Fitting a nanobody to 4a-hydroxytetrahydrobiopterin dehydratase

The starting design is a nanobody whose three binding loops, CDR1 to CDR3, lie across a mostly helical surface of 4a-hydroxytetrahydrobiopterin dehydratase from Blepharisma stoltei. However believable they seem, all structures and binding effects here are computed, not measured.

Target sequence: MQINQYGLSIIKMLRKFASQVSLNQLKELKSLLPSWSVSHDSSELRKTFYFNNSQEAWDFVETVGKIAAKNQCPPAWSLSHNSVAIKFPPESKQELTNGQVWLASFMDKAGAHIKQDESMAD

Starting design: QVQLVESGGGLVQAGGSLRLSCAASGRTSRVFTMGWFRQAPGKEREIVGAIDWIYETTYYADSVRGRVTISRDYAQNTVYLQMNSLKPEDTAVYYCAASSLLLFPDDIRLEDYDYWGQGTQVTVSS

Predicted starting complex, target first:
Amino acid sequence: MQINQYGLSIIKMLRKFASQVSLNQLKELKSLLPSWSVSHDSSELRKTFYFNNSQEAWDFVETVGKIAAKNQCPPAWSLSHNSVAIKFPPESKQELTNGQVWLASFMDKAGAHIKQDESMAD
Amino acid sequence: QVQLVESGGGLVQAGGSLRLSCAASGRTSRVFTMGWFRQAPGKEREIVGAIDWIYETTYYADSVRGRVTISRDYAQNTVYLQMNSLKPEDTAVYYCAASSLLLFPDDIRLEDYDYWGQGTQVTVSS
Repeated sequence: MQINQYGLSIIKMLRKFASQVSLNQLKELKSLLPSWSVSHDSSELRKTFYFNNSQEAWDFVETVGKIAAKNQCPPAWSLSHNSVAIKFPPESKQELTNGQVWLASFMDKAGAHIKQDESMAD
Repeated sequence: QVQLVESGGGLVQAGGSLRLSCAASGRTSRVFTMGWFRQAPGKEREIVGAIDWIYETTYYADSVRGRVTISRDYAQNTVYLQMNSLKPEDTAVYYCAASSLLLFPDDIRLEDYDYWGQGTQVTVSS
């Protein structure tokens, strides 16, 4: 079944955002997020996104930032020229939430979407 | 930066079908959600439905649920609104709109859409 079928409510998604990652998911984080660095104890996720120019990096931060703010799920992040470094959870000793894992997966898709238009004229 | 052009409107008898198209061009990497809206004479513009470009999640207003389908053509950066079982109350100007936000179904606000087409007229006669 496709995720995001008709009638899937935002309330169901918000409940997933708040819940803690299960022990089984912790063991499989690298498989779930293969492009992310997972700390030894599976407590942290890190990735740096590289963009073709600074505008793409800013578009990424804007899009992701609005979703993170709306869902109260901010990463720790930094923007440097054409790169955006991401860390979850944002503070040490916090536990990963399902929302943070979802947002990491979304970041992968948003980054790919943003980068695929580089060859097309406006 | 993003241009939207609707097509496919026209005159149709009640019970008929139409497919509207919205071609997006320009900086489409900024587009994360596409929406279809309509405005009947003397009424406020209202959502018909929307689709996100990441997960292809669709939303339909209750007034059209079961009668419309939104789909996407990846190769042409085009979104379609297939309307079936049309009623005279579906008569309106239909607008395509695009947002730089990934919008969820219960976040349907006109101000969240950054780019708008000029609209296409749909007239449903009885």

Numbering is sequential along each chain and follows no antibody scheme. The binder's Phe32, Ile54, Tyr55 and Leu102 cover a patch around target Ile67, Phe106, Ala110 and His113. Nearby, binder Arg27 and Arg30 pair with acidic target residues.

Suppose the first round swaps in Thr57Gln, Leu101Asp and Leu102Phe. Binder Thr57 has no lasting contact, Leu101 rests on target Lys66, and Leu102 on target Ile67 and Phe106. Would that be an upgrade for binding?

Yes, a predicted upgrade, and it becomes the reference, the best design so far and the base for further changes. The pose shifts, Asp101 forms a salt bridge with target Lys66, Phe102 keeps the leucine's partners, and Gln57 grazes target Leu8 and Lys12. Charge pairing and a larger hydrophobic side chain may both help.

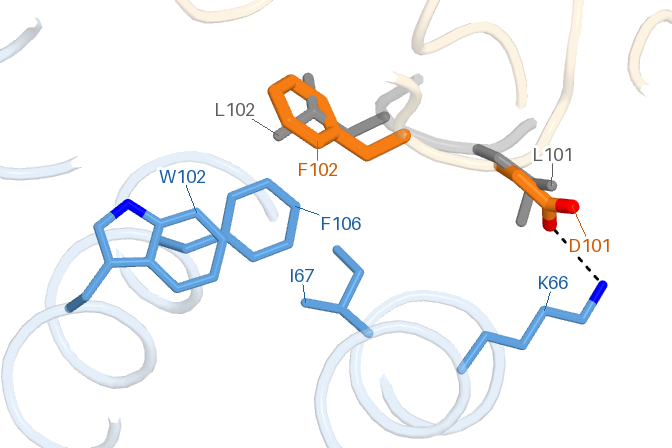
Leu102Phe and Leu101Asp near target Lys66, Ile67 and Phe106, with old side chains gray, new ones orange and target residues blue. Throughout, dashed lines are the polar contacts of just the one model drawn; the text follows the consensus of the predictions, so the two can differ.

Binder Val31 and Phe32 meet target His113, while Tyr55 and Phe102 share target Phe106. How do Val31Thr, Phe32Trp, Tyr55Val and Phe102Val alter the interaction?

The predicted interaction is greatly diminished, and the reference stays. No reliable pose emerges. Resizing three aromatic residues at once may spoil the central fit.

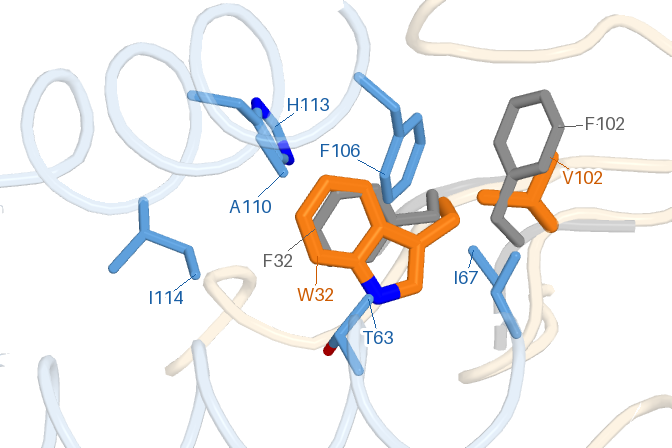
Phe32Trp and Phe102Val, laid onto the earlier pose, near target Ile67, Phe106 and His113.

Binder Arg27 pairs with target Asp59, Thr28 brushes target His113 and Asp117, and Phe102 covers target Ile67 and Phe106. Would a variant with Arg27Ser, Thr28Val and Phe102Gly be preferred over the reference?

No, the reference is predicted to bind far better. The variant cannot be placed with confidence, plausibly because it gives up both a charged partner and a packing ring.

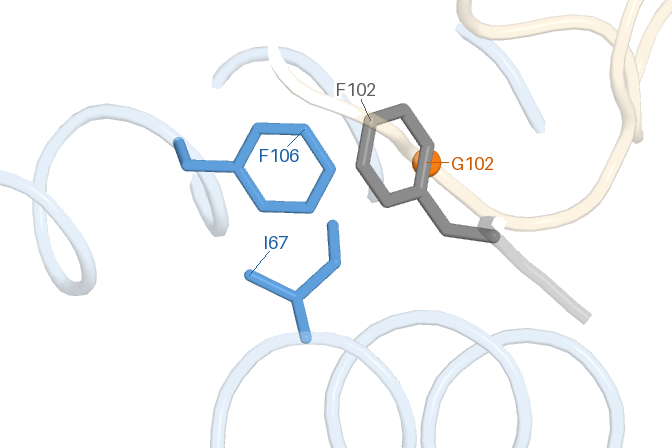
Phe102Gly beside target Ile67 and Phe106.

Binder Ser29 touches target Ile114, Phe32 nestles among target Thr63, Ala110, His113 and Ile114, and Phe104 now lies against target Arg15 and Trp102. Are Ser29Leu, Phe32Tyr and Phe104Asp likely to gain or lose affinity?

They are expected to lose a great deal and are dropped. The pose is uncertain. An added hydroxyl or charge could be costly in hydrophobic surroundings, but no single change can be blamed.

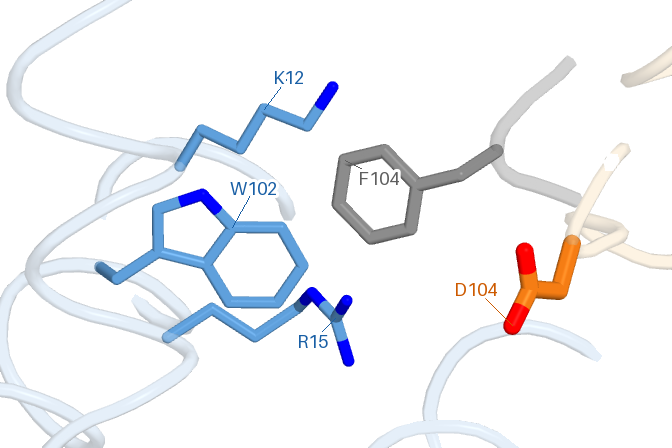
Phe104Asp, laid onto the earlier pose, near target Arg15 and Trp102.

Suppose Ser29Arg alone replaces the serine that touches target Ile114. Would binding get an upgrade?

No, the prediction is more of a wash, and the reference stands. In a shifted pose, Arg29 forms a salt bridge with target Glu56, makes a backbone hydrogen bond to target His113, and lies along target Ile114 and Gln116. Binder Arg27 leaves target Gln55, which may offset these gains.

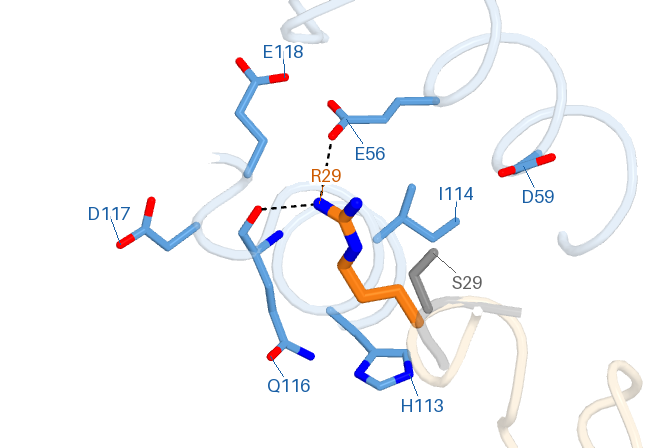
Ser29Arg among target Glu56, His113, Ile114 and Gln116.

Binder Asp106 has no regular target partner in the reference. How does Asp106Tyr alter the interaction?

It leaves the predicted strength about the same and is not kept. Tyr106 reaches target Tyr6, Ile10 and Met13. The binder shifts and gains contacts elsewhere, though its Phe104 leaves target Arg15. Added contact need not bring a better prediction.

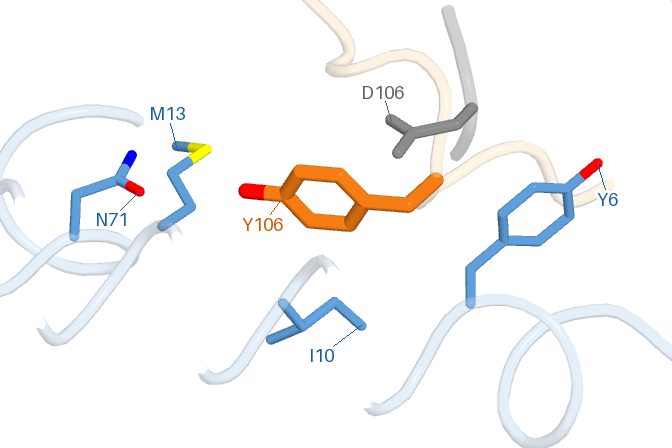
Asp106Tyr near target Tyr6, Ile10 and Met13, with the old binder laid onto the new pose.

Binder Tyr55 leans on target Leu8, Phe106 and Lys109, Ser100 skims target Thr63, and Phe104 meets target Arg15 and Trp102. Would Tyr55Arg, Ser100Glu and Phe104Asn be preferable for engaging the target?

No, modelled binding is far better for the reference. The variant finds no convincing pose. Two rings are gone, and an arginine near target Lys109 could be repelled.

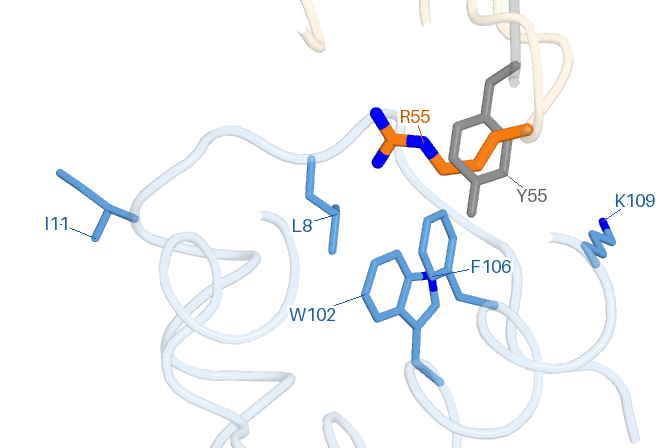
Tyr55Arg beside target Leu8, Phe106 and Lys109.

The next round brings Thr28Met, Gln57Tyr, Phe102Val and Asp107Tyr. Binder Thr28 and Gln57 make only glancing contacts, Phe102 covers target Ile67 and Phe106, and Asp107 pairs with target Lys70. Is affinity likely to rise or fall?

It is expected to fall sharply, so nothing is kept. The pose moves, Met28 makes backbone hydrogen bonds to target His113 and Asp117, and Tyr57 meets target Gly7. Val102 retains target Ile67 and adds a backbone bond to target Lys70, but misses target Phe106, while Tyr107 loses the salt bridge. Those losses may outweigh the gains.

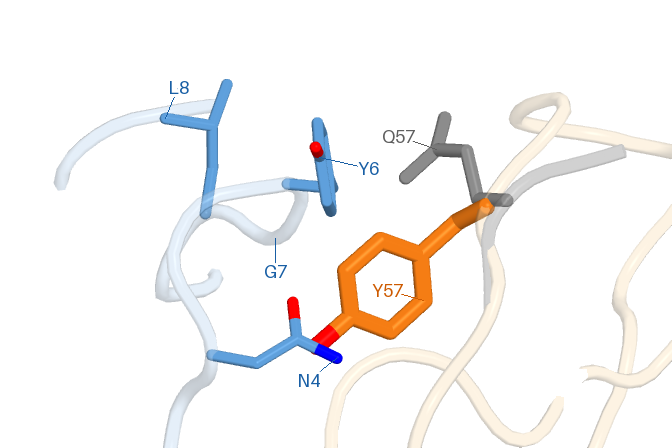
Gln57Tyr near target Gly7 and Leu8, with the old binder laid onto the new pose.

Suppose Phe104Leu alone replaces the ring lying against target Arg15 and Trp102. Is that an upgrade?

No, predicted binding is about level, and the reference keeps its phenylalanine. Leu104 makes no persistent contact, which suggests the ring's contacts contribute little.

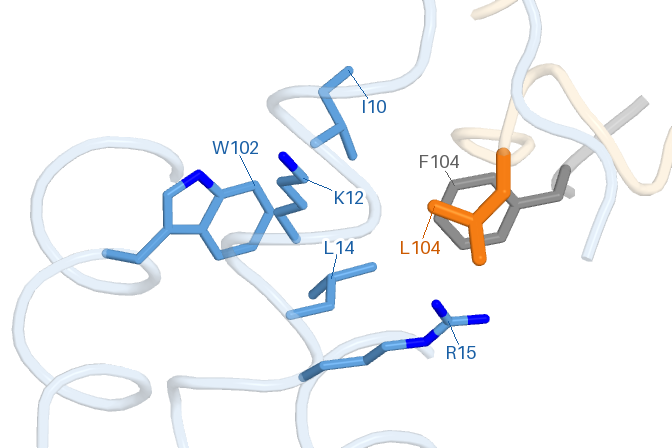
Phe104Leu near target Arg15 and Trp102.

Binder Gly26 has no steady partner, Thr28 grazes target His113 and Asp117, Tyr55 rests on target Leu8, Phe106 and Lys109, and Phe104 on target Arg15 and Trp102. What do Gly26Arg, Thr28Lys, Tyr55Lys and Phe104Leu do to the interaction?

The computed interaction is severely diminished, and the changes are discarded. No dependable pose remains. Since Phe104Leu alone is tolerated, suspicion falls on the added positive charges and the loss of Tyr55.

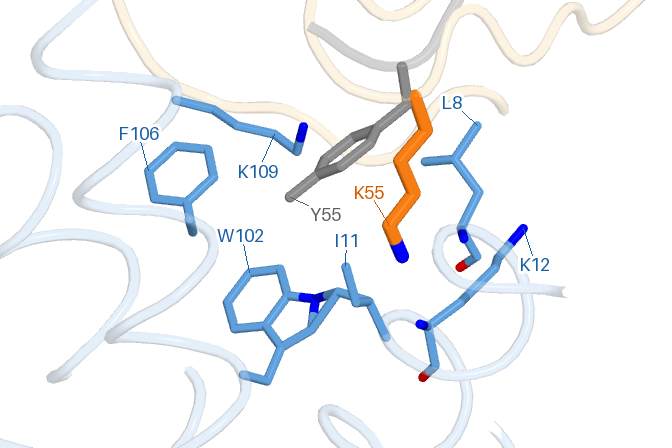
Tyr55Lys, laid onto the earlier pose, near target Leu8, Phe106 and Lys109.

Binder Ser29 touches target Ile114, Ser100 skims target Thr63, Asp101 pairs with target Lys66, and Asp106 lacks a partner. Would a variant with Ser29Arg, Ser100Leu, Asp101Tyr and Asp106Tyr be preferred?

Yes, it is predicted to bind better and becomes the reference. In a shifted pose, Arg29 engages target His113, Ile114 and Gln116, while Leu100 still only skims target Thr63. Tyr101 hydrogen-bonds to target Glu62 and rests on target Thr63 and Lys66. Tyr106 covers target Ile10 and Met13 and hydrogen-bonds to target Asn71. Ser29Arg and Asp106Tyr are each neutral alone, so the benefit presumably comes from the other changes or from the combination.

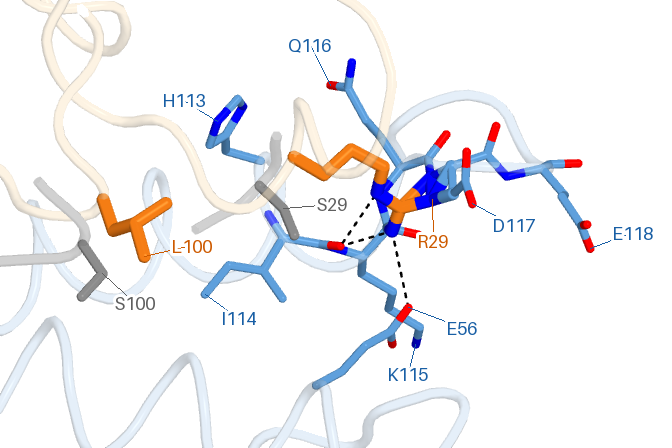
Ser29Arg and Ser100Leu, shown with target His113, Ile114 and Gln116.

Binder Arg29 and Val31 make backbone bonds to target His113, Leu100 brushes target Thr63, and Tyr106 holds target Ile10, Met13 and Asn71. Are Arg29Leu, Val31Gln, Leu100Arg and Tyr106Arg likely to gain or lose affinity?

A large loss is predicted, and the reference is unchanged. Without a trustworthy pose the cause is unclear, though new CDR3 arginines may sit poorly near target Lys66 and Lys70.

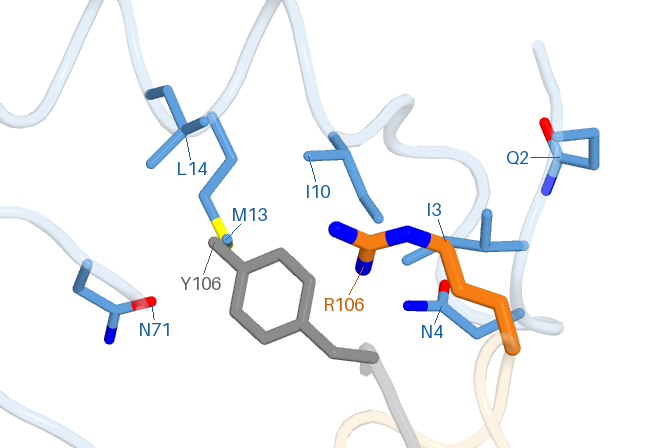
Tyr106Arg, laid onto the earlier pose, near target Ile10, Met13 and Asn71.

Suppose Trp53Leu replaces a CDR2 tryptophan that has no sustained target contact. Would that upgrade binding?

Yes, it is a predicted upgrade and is carried forward. Leu53 lightly touches target His113, binder Ile54 gains target Phe106, and binder Tyr74 lets go of target His113. The smaller side chain may let its neighbor settle closer, since its own contact explains little.

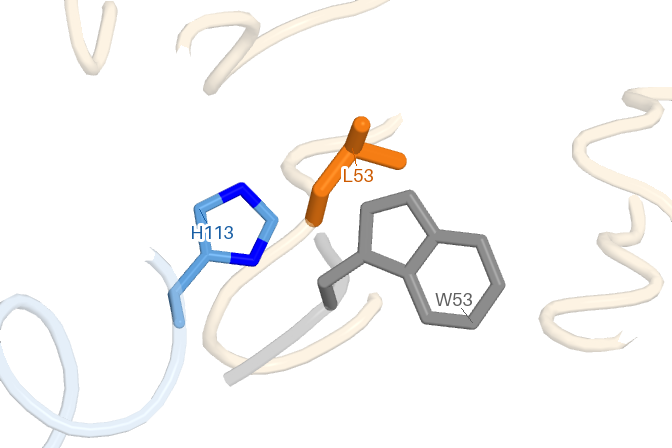
Trp53Leu beside target His113.

Binder Tyr101 contacts target Glu62, Thr63 and Lys66, Asp107 pairs with target Lys70, and the binder's Tyr113 has no stable contact. How do Tyr101Asp, Asp107Leu and Tyr113Phe alter the interaction?

The modelled interaction is enhanced, making this the reference. Asp101 restores the salt bridge to target Lys66. Leu107 trades its predecessor's salt bridge for packing and a backbone hydrogen bond with target Tyr6, while Phe113 stays out of contact. The new hold at the edge may help, but this round does not isolate it.

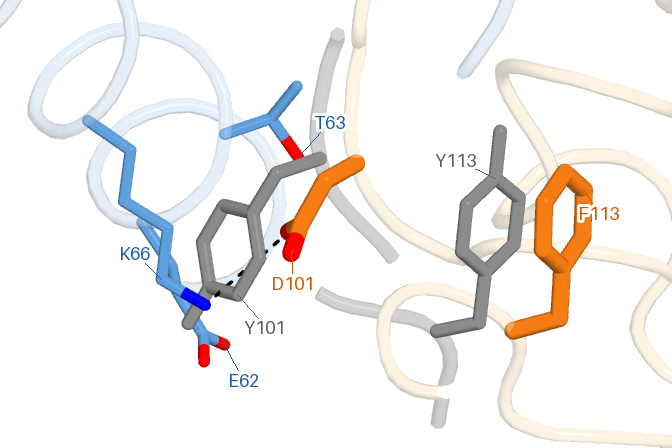
Tyr101Asp and Tyr113Phe, shown with target Glu62, Thr63 and Lys66.

Binder Arg30 forms salt bridges with target Asp59 and Glu62 and a hydrogen bond with target Thr63. Would Arg30Lys be preferred over the reference?

No, the reference is predicted to bind better. Lys30 merely rests against target Asp59, binder Arg29 loses its backbone bond to target His113, and binder Phe32 leaves target Phe106. The charge is unchanged, so arginine's broad guanidinium group, able to bond to several partners at once, probably makes the difference.

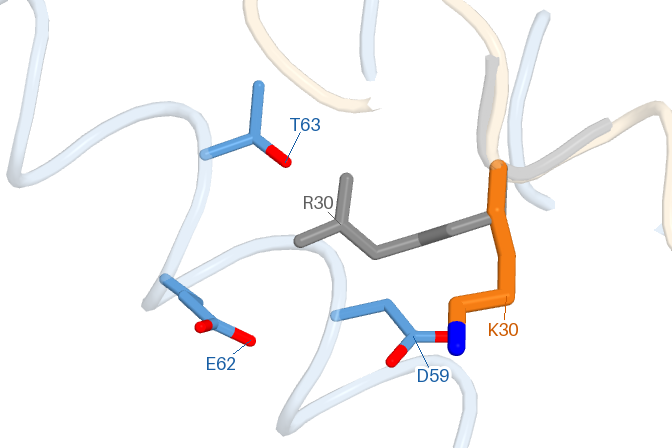
Arg30Lys beside target Asp59, Glu62 and Thr63.

The best design overall comes from the fourteenth round and is predicted to bind far better than the start. It carries Ser29Arg, Trp53Leu, Thr57Gln, Ser100Leu, Leu101Asp, Leu102Phe, Asp106Tyr, Asp107Leu and Tyr113Phe.

Final design: QVQLVESGGGLVQAGGSLRLSCAASGRTRRVFTMGWFRQAPGKEREIVGAIDLIYEQTYYADSVRGRVTISRDYAQNTVYLQMNSLKPEDTAVYYCAASLDFLFPYLIRLEDFDYWGQGTQVTVSS

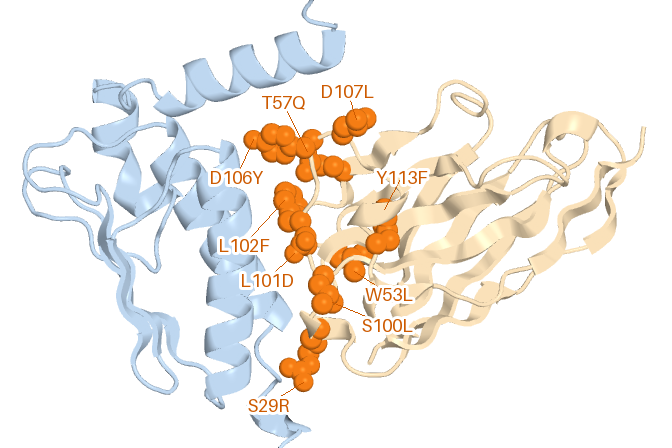
The final complex, with the target pale blue, the binder pale orange and side chains that differ from the start as orange spheres.

What does this target want from a binder?

The predictions favor a hydrophobic center, with binder Phe32, Ile54, Tyr55 and Phe102 gathered around target Phe106, and leucine over tryptophan at binder position 53. Beside it, they favor Arg30 facing target Asp59 and Glu62. Binder position 101 accepts aspartate or tyrosine against target Lys66. In combination with other changes, Arg29 along target Ile114, Tyr106 between target Ile10 and Asn71, and Leu107 on target Tyr6 suit the edges, while binder position 104 can do without its ring.

The predictions disfavor lysine at binder position 30. Every variant that replaces binder Phe32, Tyr55 or Phe102 also fares far worse, although always alongside other changes, so those rings are safest left in place.